Engineer: A phenylalanine on one of the target's helices sits among side chains from several helices of an 80-residue minibinder. The target is the coenzyme Q-binding protein COQ10 START domain-containing protein from Pseudomonadota.

Its sequence is: MAIHNERRKLHYSAQQLFELIAQVERYPEFLPLWHQVKVSKNEQNDSGQRVYITDQLIQVGPFYKRFRTKTILEPFHRIHIVSSDPLFRQFSIDWLFLPGKKLPGKELPGKELSNQECCQIDFKLNCEASSVFLRPVFDIALMDTARSIVSAFEDRARSIYDH

The starting binder is: MSEFSREILRIINDFVREAKRRHPHISVRELWQIAFEVAHEAEKSREAVEREAAKFPSEIERELARELARRLEKAVAENQ

This is the structural model for those sequences.
Amino acid sequence: MAIHNERRKLHYSAQQLFELIAQVERYPEFLPLWHQVKVSKNEQNDSGQRVYITDQLIQVGPFYKRFRTKTILEPFHRIHIVSSDPLFRQFSIDWLFLPGKKLPGKELPGKELSNQECCQIDFKLNCEASSVFLRPVFDIALMDTARSIVSAFEDRARSIYDH
Amino acid sequence: MSEFSREILRIINDFVREAKRRHPHISVRELWQIAFEVAHEAEKSREAVEREAAKFPSEIERELARELARRLEKAVAENQ
């Protein structure tokens, strides 16, 4: 089982980071292991949450696998990703976006400008491959990906938002 | 990673490399896909591998599937 939890404070608003991470069809532009991503359905559930059904081709270690995820969007608070694909006994990713303030020396009451806020991201990955033979390969590859994913999104945010 | 897990990864890597050498027209991606499907079924039974192998369109791919399954089975026996 691959379990990864990461907390990082980034100098972008919750909205900026949420929108960046929610643009899943752009992942192949900057995530080397995502080869194709297509949103096949985009709808609201009974609770009013936006839901993507995403078909994707990703590289997990030496394997290329096409699989489907369900992405539940709670703007600008949470992105929750699950899959019932038989490849996994368990697959979930959770992004929490917790708004913060600038460094204390520059904090002003009531300031809401997104470029001057920071955001704590809580990133959680839980994954277990169904196959005993494949589990070691998946655990290594998913942990390597999980350890680098927040940094990859930070680099992407820098390239898009820092002008 | 355990010694057994490293051996499984080595077996699959060697299989893909050797199969690509013998059948250069089969893409590495396709060989990895065969390896993935076979490894997934091989832990269940030989019958499961045969059912999965029958889904591959060519006799070459079916024989490759059986060869990988035999290598994985040998590794399991040696781990006991």

What surrounds that phenylalanine?

Analyst: It is target F133, and it meets binder I8 on helix 1, A39, A42 and E43 on helix 2, and L72 and V76 on helix 4. All structures and outcomes here come from computation, with none measured in an experiment.

Engineer: Each variant changes the baseline, meaning the best binder so far. How does W32I fare? The tryptophan on helix 2 rests against target P62 and F63.

Analyst: It is predicted to be very harmful, and no reliable binding arrangement emerges. Isoleucine probably cannot replace the broad ring surface that suits proline and phenylalanine. W32 stays.

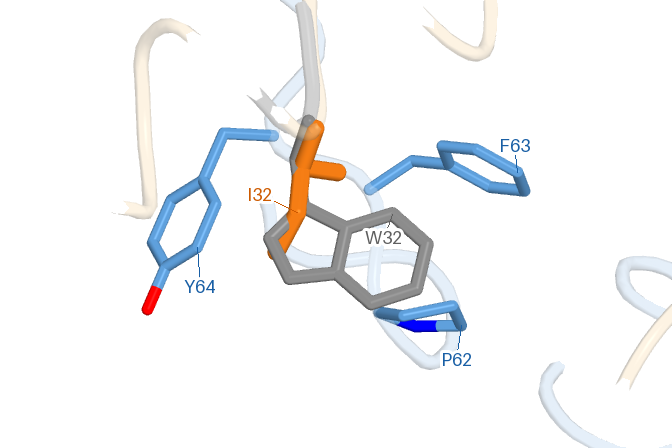
W32I laid onto the earlier design's pose, with the old side chain gray, the new one orange, and target P62, F63 and Y64 blue. Dashes in these pictures mark polar contacts in a single prediction; only those that persist from model to model count as bonds in the text.

Engineer: What about E73W, on helix 4, where the glutamate has no consistent contact with the target?

Analyst: This variant is predicted to bind more tightly and becomes the baseline. The tryptophan makes no consistent contact either, so the contacts do not explain the gain.

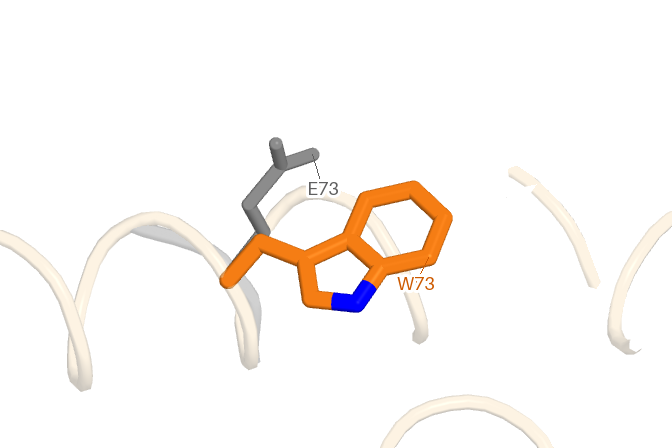
E73W, with the old binder laid onto the new pose and no target residue near enough to draw.

Engineer: On the same helix, L72 lies against target F133. What does L72Y do?

Analyst: It is expected to give a weaker binder, so leucine remains. Tyrosine still meets F133, and binder F4 now reaches target V132 and F133. The bulkier, more polar ring may fit less comfortably here despite those added contacts.

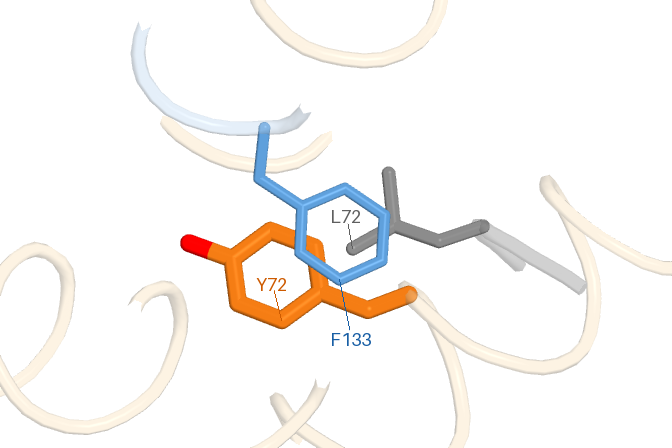
L72Y beside target F133.

Engineer: A42 on helix 2 also touches target F133. And A42V?

Analyst: The prediction is much weaker binding, and alanine is kept. The variant cannot be placed on the target with confidence. Valine's extra methyl groups probably intrude on the space the target ring occupies.

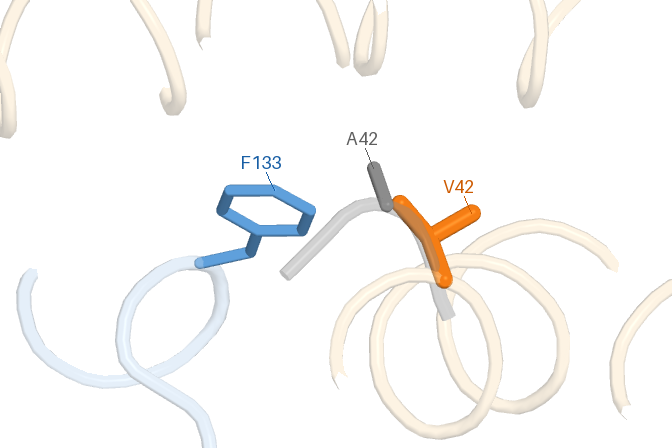
A42V beside target F133.

Engineer: I12 on helix 1 only grazes target F133 and V137. What happens with I12W?

Analyst: It is predicted to be harmless but no real help, so the baseline stands. Tryptophan contacts target F63, F133, L134 and V137 and hydrogen-bonds to the F133 backbone. The cost of accommodating the large ring may cancel what those contacts offer.

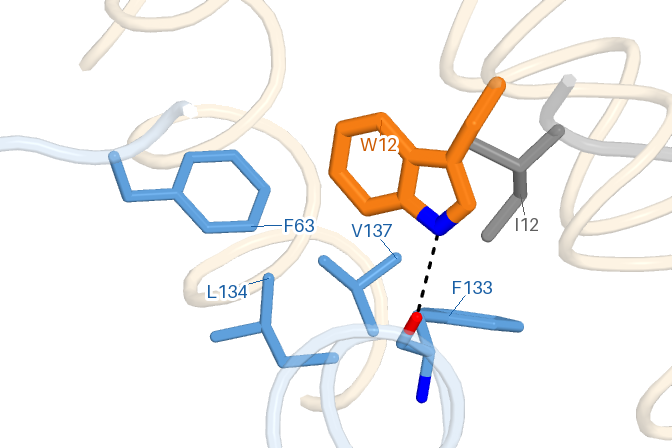
I12W with target F63, F133, L134 and V137.

Engineer: E43 on helix 2 lies along target S131, V132 and F133, hydrogen-bonding to S131 and to the backbone of V132 and F133. How does E43G come out?

Analyst: It is expected to be a much stronger binder, and G43 joins W73 in the baseline. Glycine itself only brushes S131 and F133. However, the binder's A39 backbone now hydrogen-bonds to target S131, H40 meets target L134, and W73 reaches target F133. Removing the glutamate probably lets the helices settle closer and avoids partly burying a charge. A side chain can form hydrogen bonds and still be in the way.

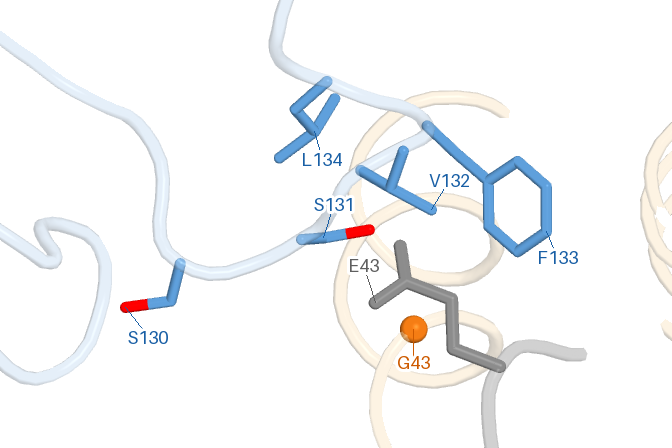
E43G with target S130, S131, V132, F133 and L134.

Engineer: In this baseline, I8 on helix 1 sits against target F133 and P136. What about I8S?

Analyst: That change is predicted to be very harmful, leaving no dependable model of the complex. Small, polar serine likely fails to cover those nonpolar rings. I8 is retained.

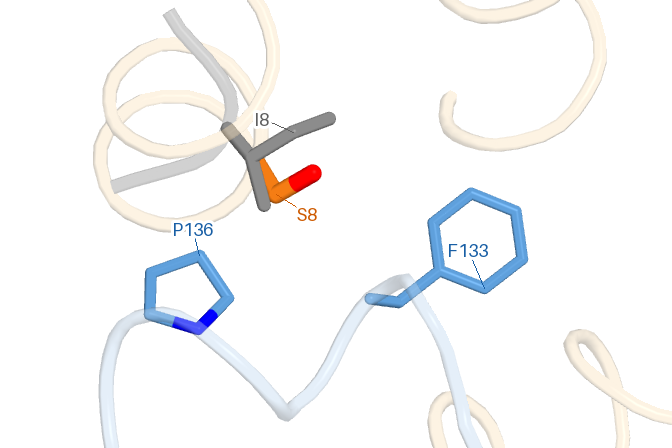
I8S near target F133 and P136.

Engineer: A39 on helix 2 touches target L134, besides its backbone bond to S131. How does A39Y do?

Analyst: The variant is predicted to bind far more weakly and is set aside. Its position on the target is uncertain. With the binder's backbone so close to the target, there is probably no room for a tyrosine ring.

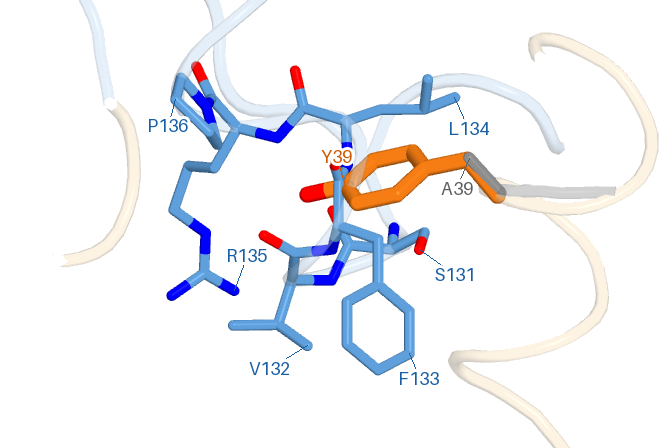
A39Y laid onto the earlier design's pose, with target residues S131 through P136.

Engineer: Back at I8, next to target F133 and P136, what does I8E give?

Analyst: A much weaker binder is expected, so isoleucine stays. No convincing bound arrangement appears. Glutamate is longer than serine, but it would put a charge against nonpolar rings, which likely offer nothing to replace the water it loses.

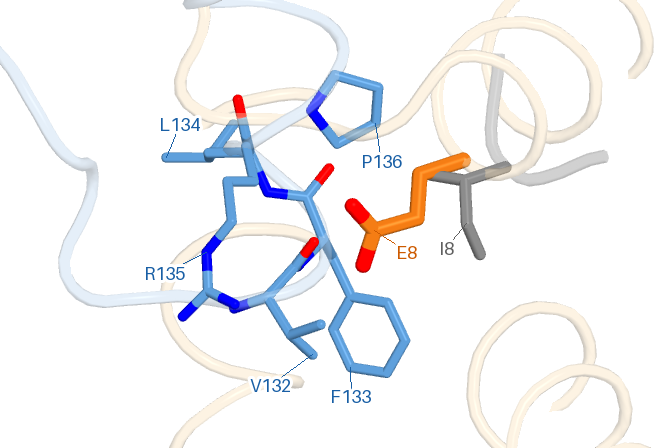
I8E laid onto the earlier design's pose, with target residues V132 through P136.

Engineer: L72 still leans on target F133. What about L72M?

Analyst: Predicted binding is about the same, and the baseline keeps leucine. Methionine preserves the F133 contact. Taken with L72Y, this suggests that a nonpolar chain of roughly leucine's size suits the position better than a large ring with a hydroxyl.

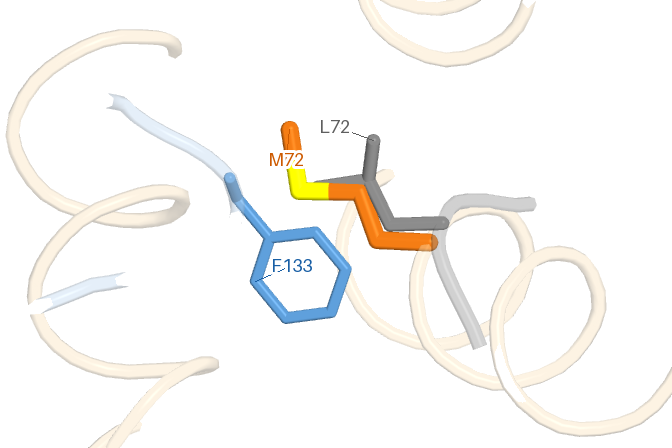
L72M beside target F133.

Engineer: H40 on helix 2 contacts target L87 and L134. How does H40F compare?

Analyst: It is predicted to be harmless, with no gain to carry forward. Phenylalanine keeps both leucine contacts and adds target P86. Either flat ring seems able to cover the leucines, and the added reach apparently matters little.

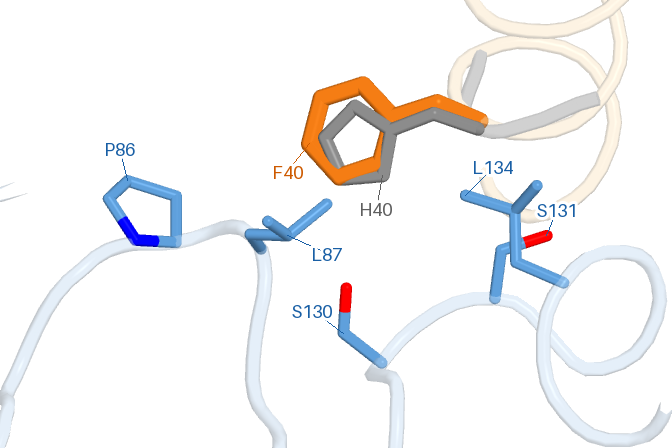
H40F with target P86, L87, S130, S131 and L134.

Engineer: And I8W, replacing the isoleucine that meets target F133 and P136?

Analyst: Binding is predicted to be far weaker, and the change is dropped. The variant has no well-defined placement. Alongside serine and glutamate, tryptophan suggests that this position needs a particular size and shape as well as nonpolar character.

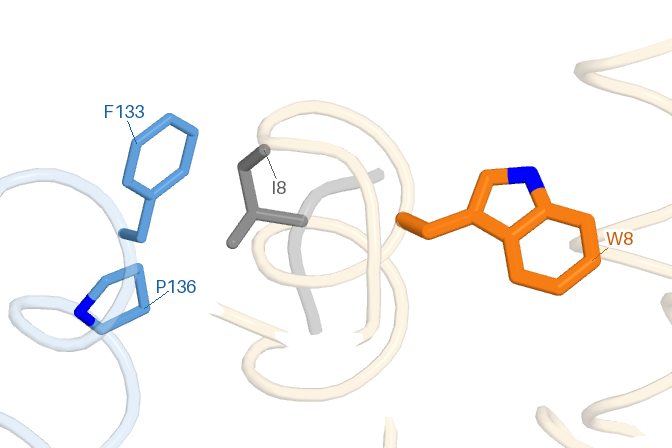
I8W near target F133 and P136.

Engineer: M1, in the loop at the start of the binder, touches target I140. What does M1V do?

Analyst: It is predicted to be neutral, so M1 remains. Valine holds no lasting contact with the target, which suggests that the methionine's contact at the chain's end contributes little.

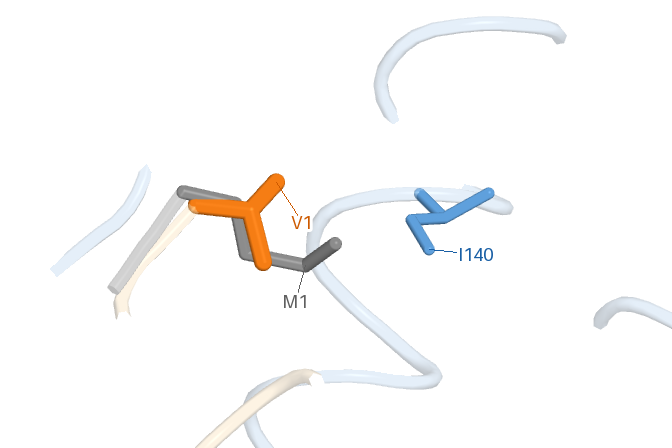
M1V with target I140.

Engineer: What about A39V, where alanine rests on target L134 and its backbone bonds to S131?

Analyst: This is predicted to be very harmful, and A39 is kept. Valine retains the hydrogen bond and touches both F133 and L134, so lost contacts at this position are not the explanation. Crowding would fit both this result and A39Y, and valine's branching near the backbone is also less favorable in a helix.

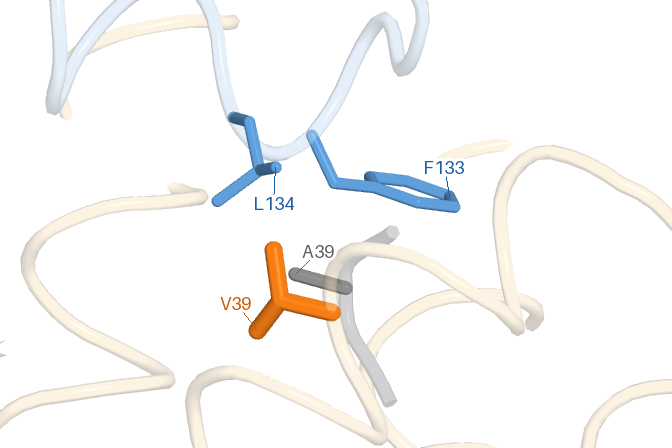
A39V with target F133 and L134.

Engineer: L9 on helix 1 nestles against target P136, V137 and I140. How does L9Q fare?

Analyst: It is predicted to bind more weakly, so leucine stays. Glutamine only skims those residues. Its polar amide is probably a poor partner for this hydrophobic face of the target helix.

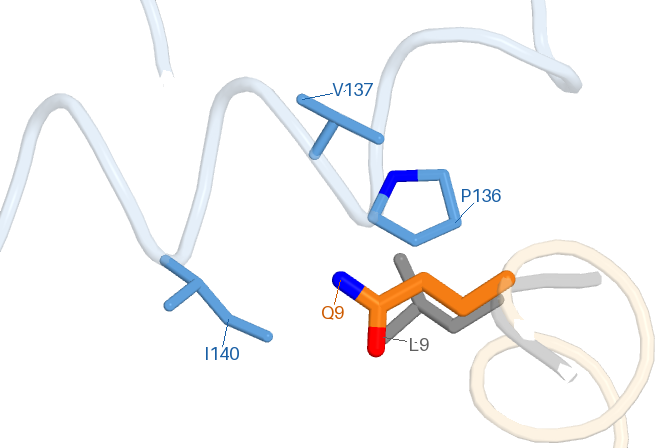
L9Q with target P136, V137 and I140.

Engineer: E37 on helix 2 makes only marginal contact with target K65. And E37D?

Analyst: The change is predicted to be harmless, and the baseline is unchanged. Aspartate forms a salt bridge with K65. Such a pair may bring little net benefit when water can already satisfy both charges.

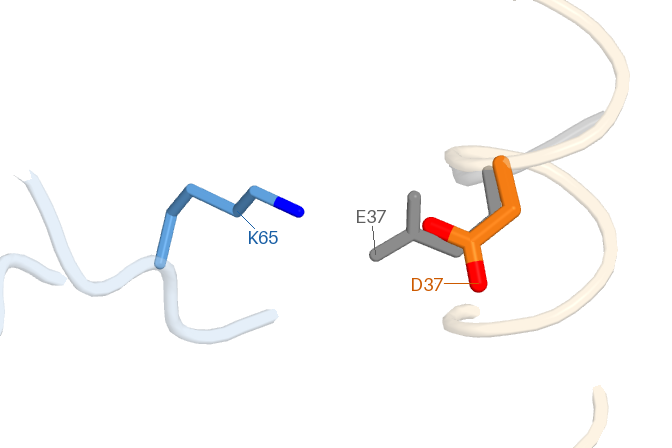
E37D beside target K65.

Engineer: F56 sits in a binder loop and has no regular contact with the target. What does F56Y give?

Analyst: It is predicted to be helpful, and Y56 enters the baseline. Tyrosine has no regular target contact either, and binder W32 loses its contact with target F63. Nothing in the contacts accounts for the improvement.

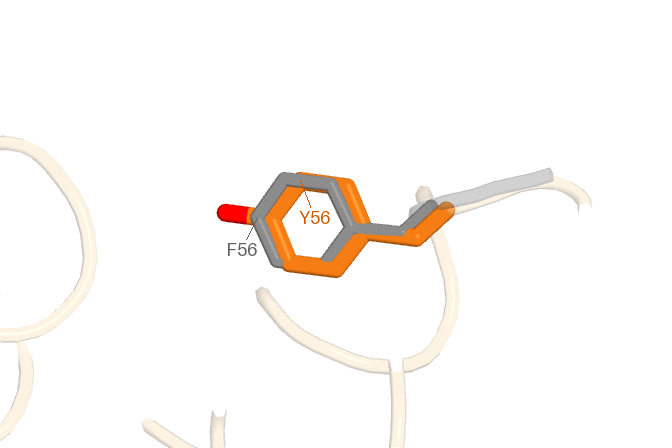
F56Y, with no target residue near enough to draw.

Engineer: W73 on helix 4 now rests against target F133. What happens with W73R?

Analyst: The variant is expected to be a weaker binder, so tryptophan is retained. Arginine scarcely reaches F133, although binder F36 gains a contact with target F138. Tryptophan has outranked both glutamate and arginine here, so an aromatic side chain may suit the position better than a charged one. Contact with F133 can be only part of the reason, since W73 was favored before that contact appeared.

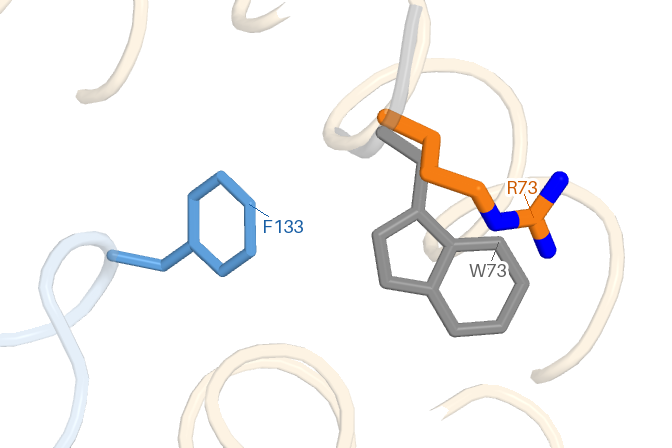
W73R beside target F133.

Engineer: Which design is best overall?

Analyst: The one carrying E43G+F56Y+W73 in place of E73, that is, E43G+F56Y+E73W. It is predicted to bind far more tightly than the start, with a confidently modelled interface.

Its sequence is: MSEFSREILRIINDFVREAKRRHPHISVRELWQIAFEVAHEAGKSREAVEREAAKYPSEIERELARELARRLWKAVAENQ

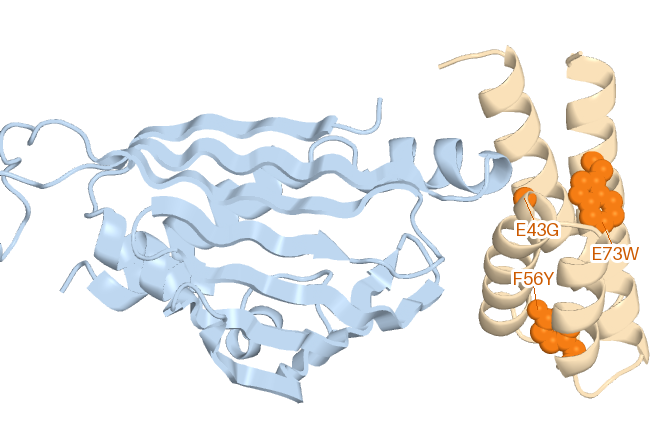
The whole final complex, with the target pale blue, the binder pale orange, and the side chains that differ from the start as orange spheres.

Engineer: What does this target want from a binder?

Analyst: The predictions favor a snug, nonpolar cradle for target F133, built from binder I8, A42, L72, W73 and V76. Isoleucine is strongly preferred at position 8 over serine, glutamate or tryptophan. Position 72 accepts leucine or methionine, and 73 favors tryptophan over the charged alternatives. Nearby, they favor leucine at 9 against target P136, V137 and I140, and tryptophan at 32 against target P62. Binder F36 spans target F63, K65, L87 and L134, though no variant tests it or V76.

Where helix 2 passes target S131 through L134, the predictions favor very small residues: alanine at 39 and 42, and glycine at 43. Positions 1, 12, 37 and 40 tolerate the changes tried, and tyrosine is favored at 56 for no evident reason. They argue against bulk on that close-fitting face of helix 2, polar groups against the target's hydrophobic helix, and judging a change by its added contacts alone.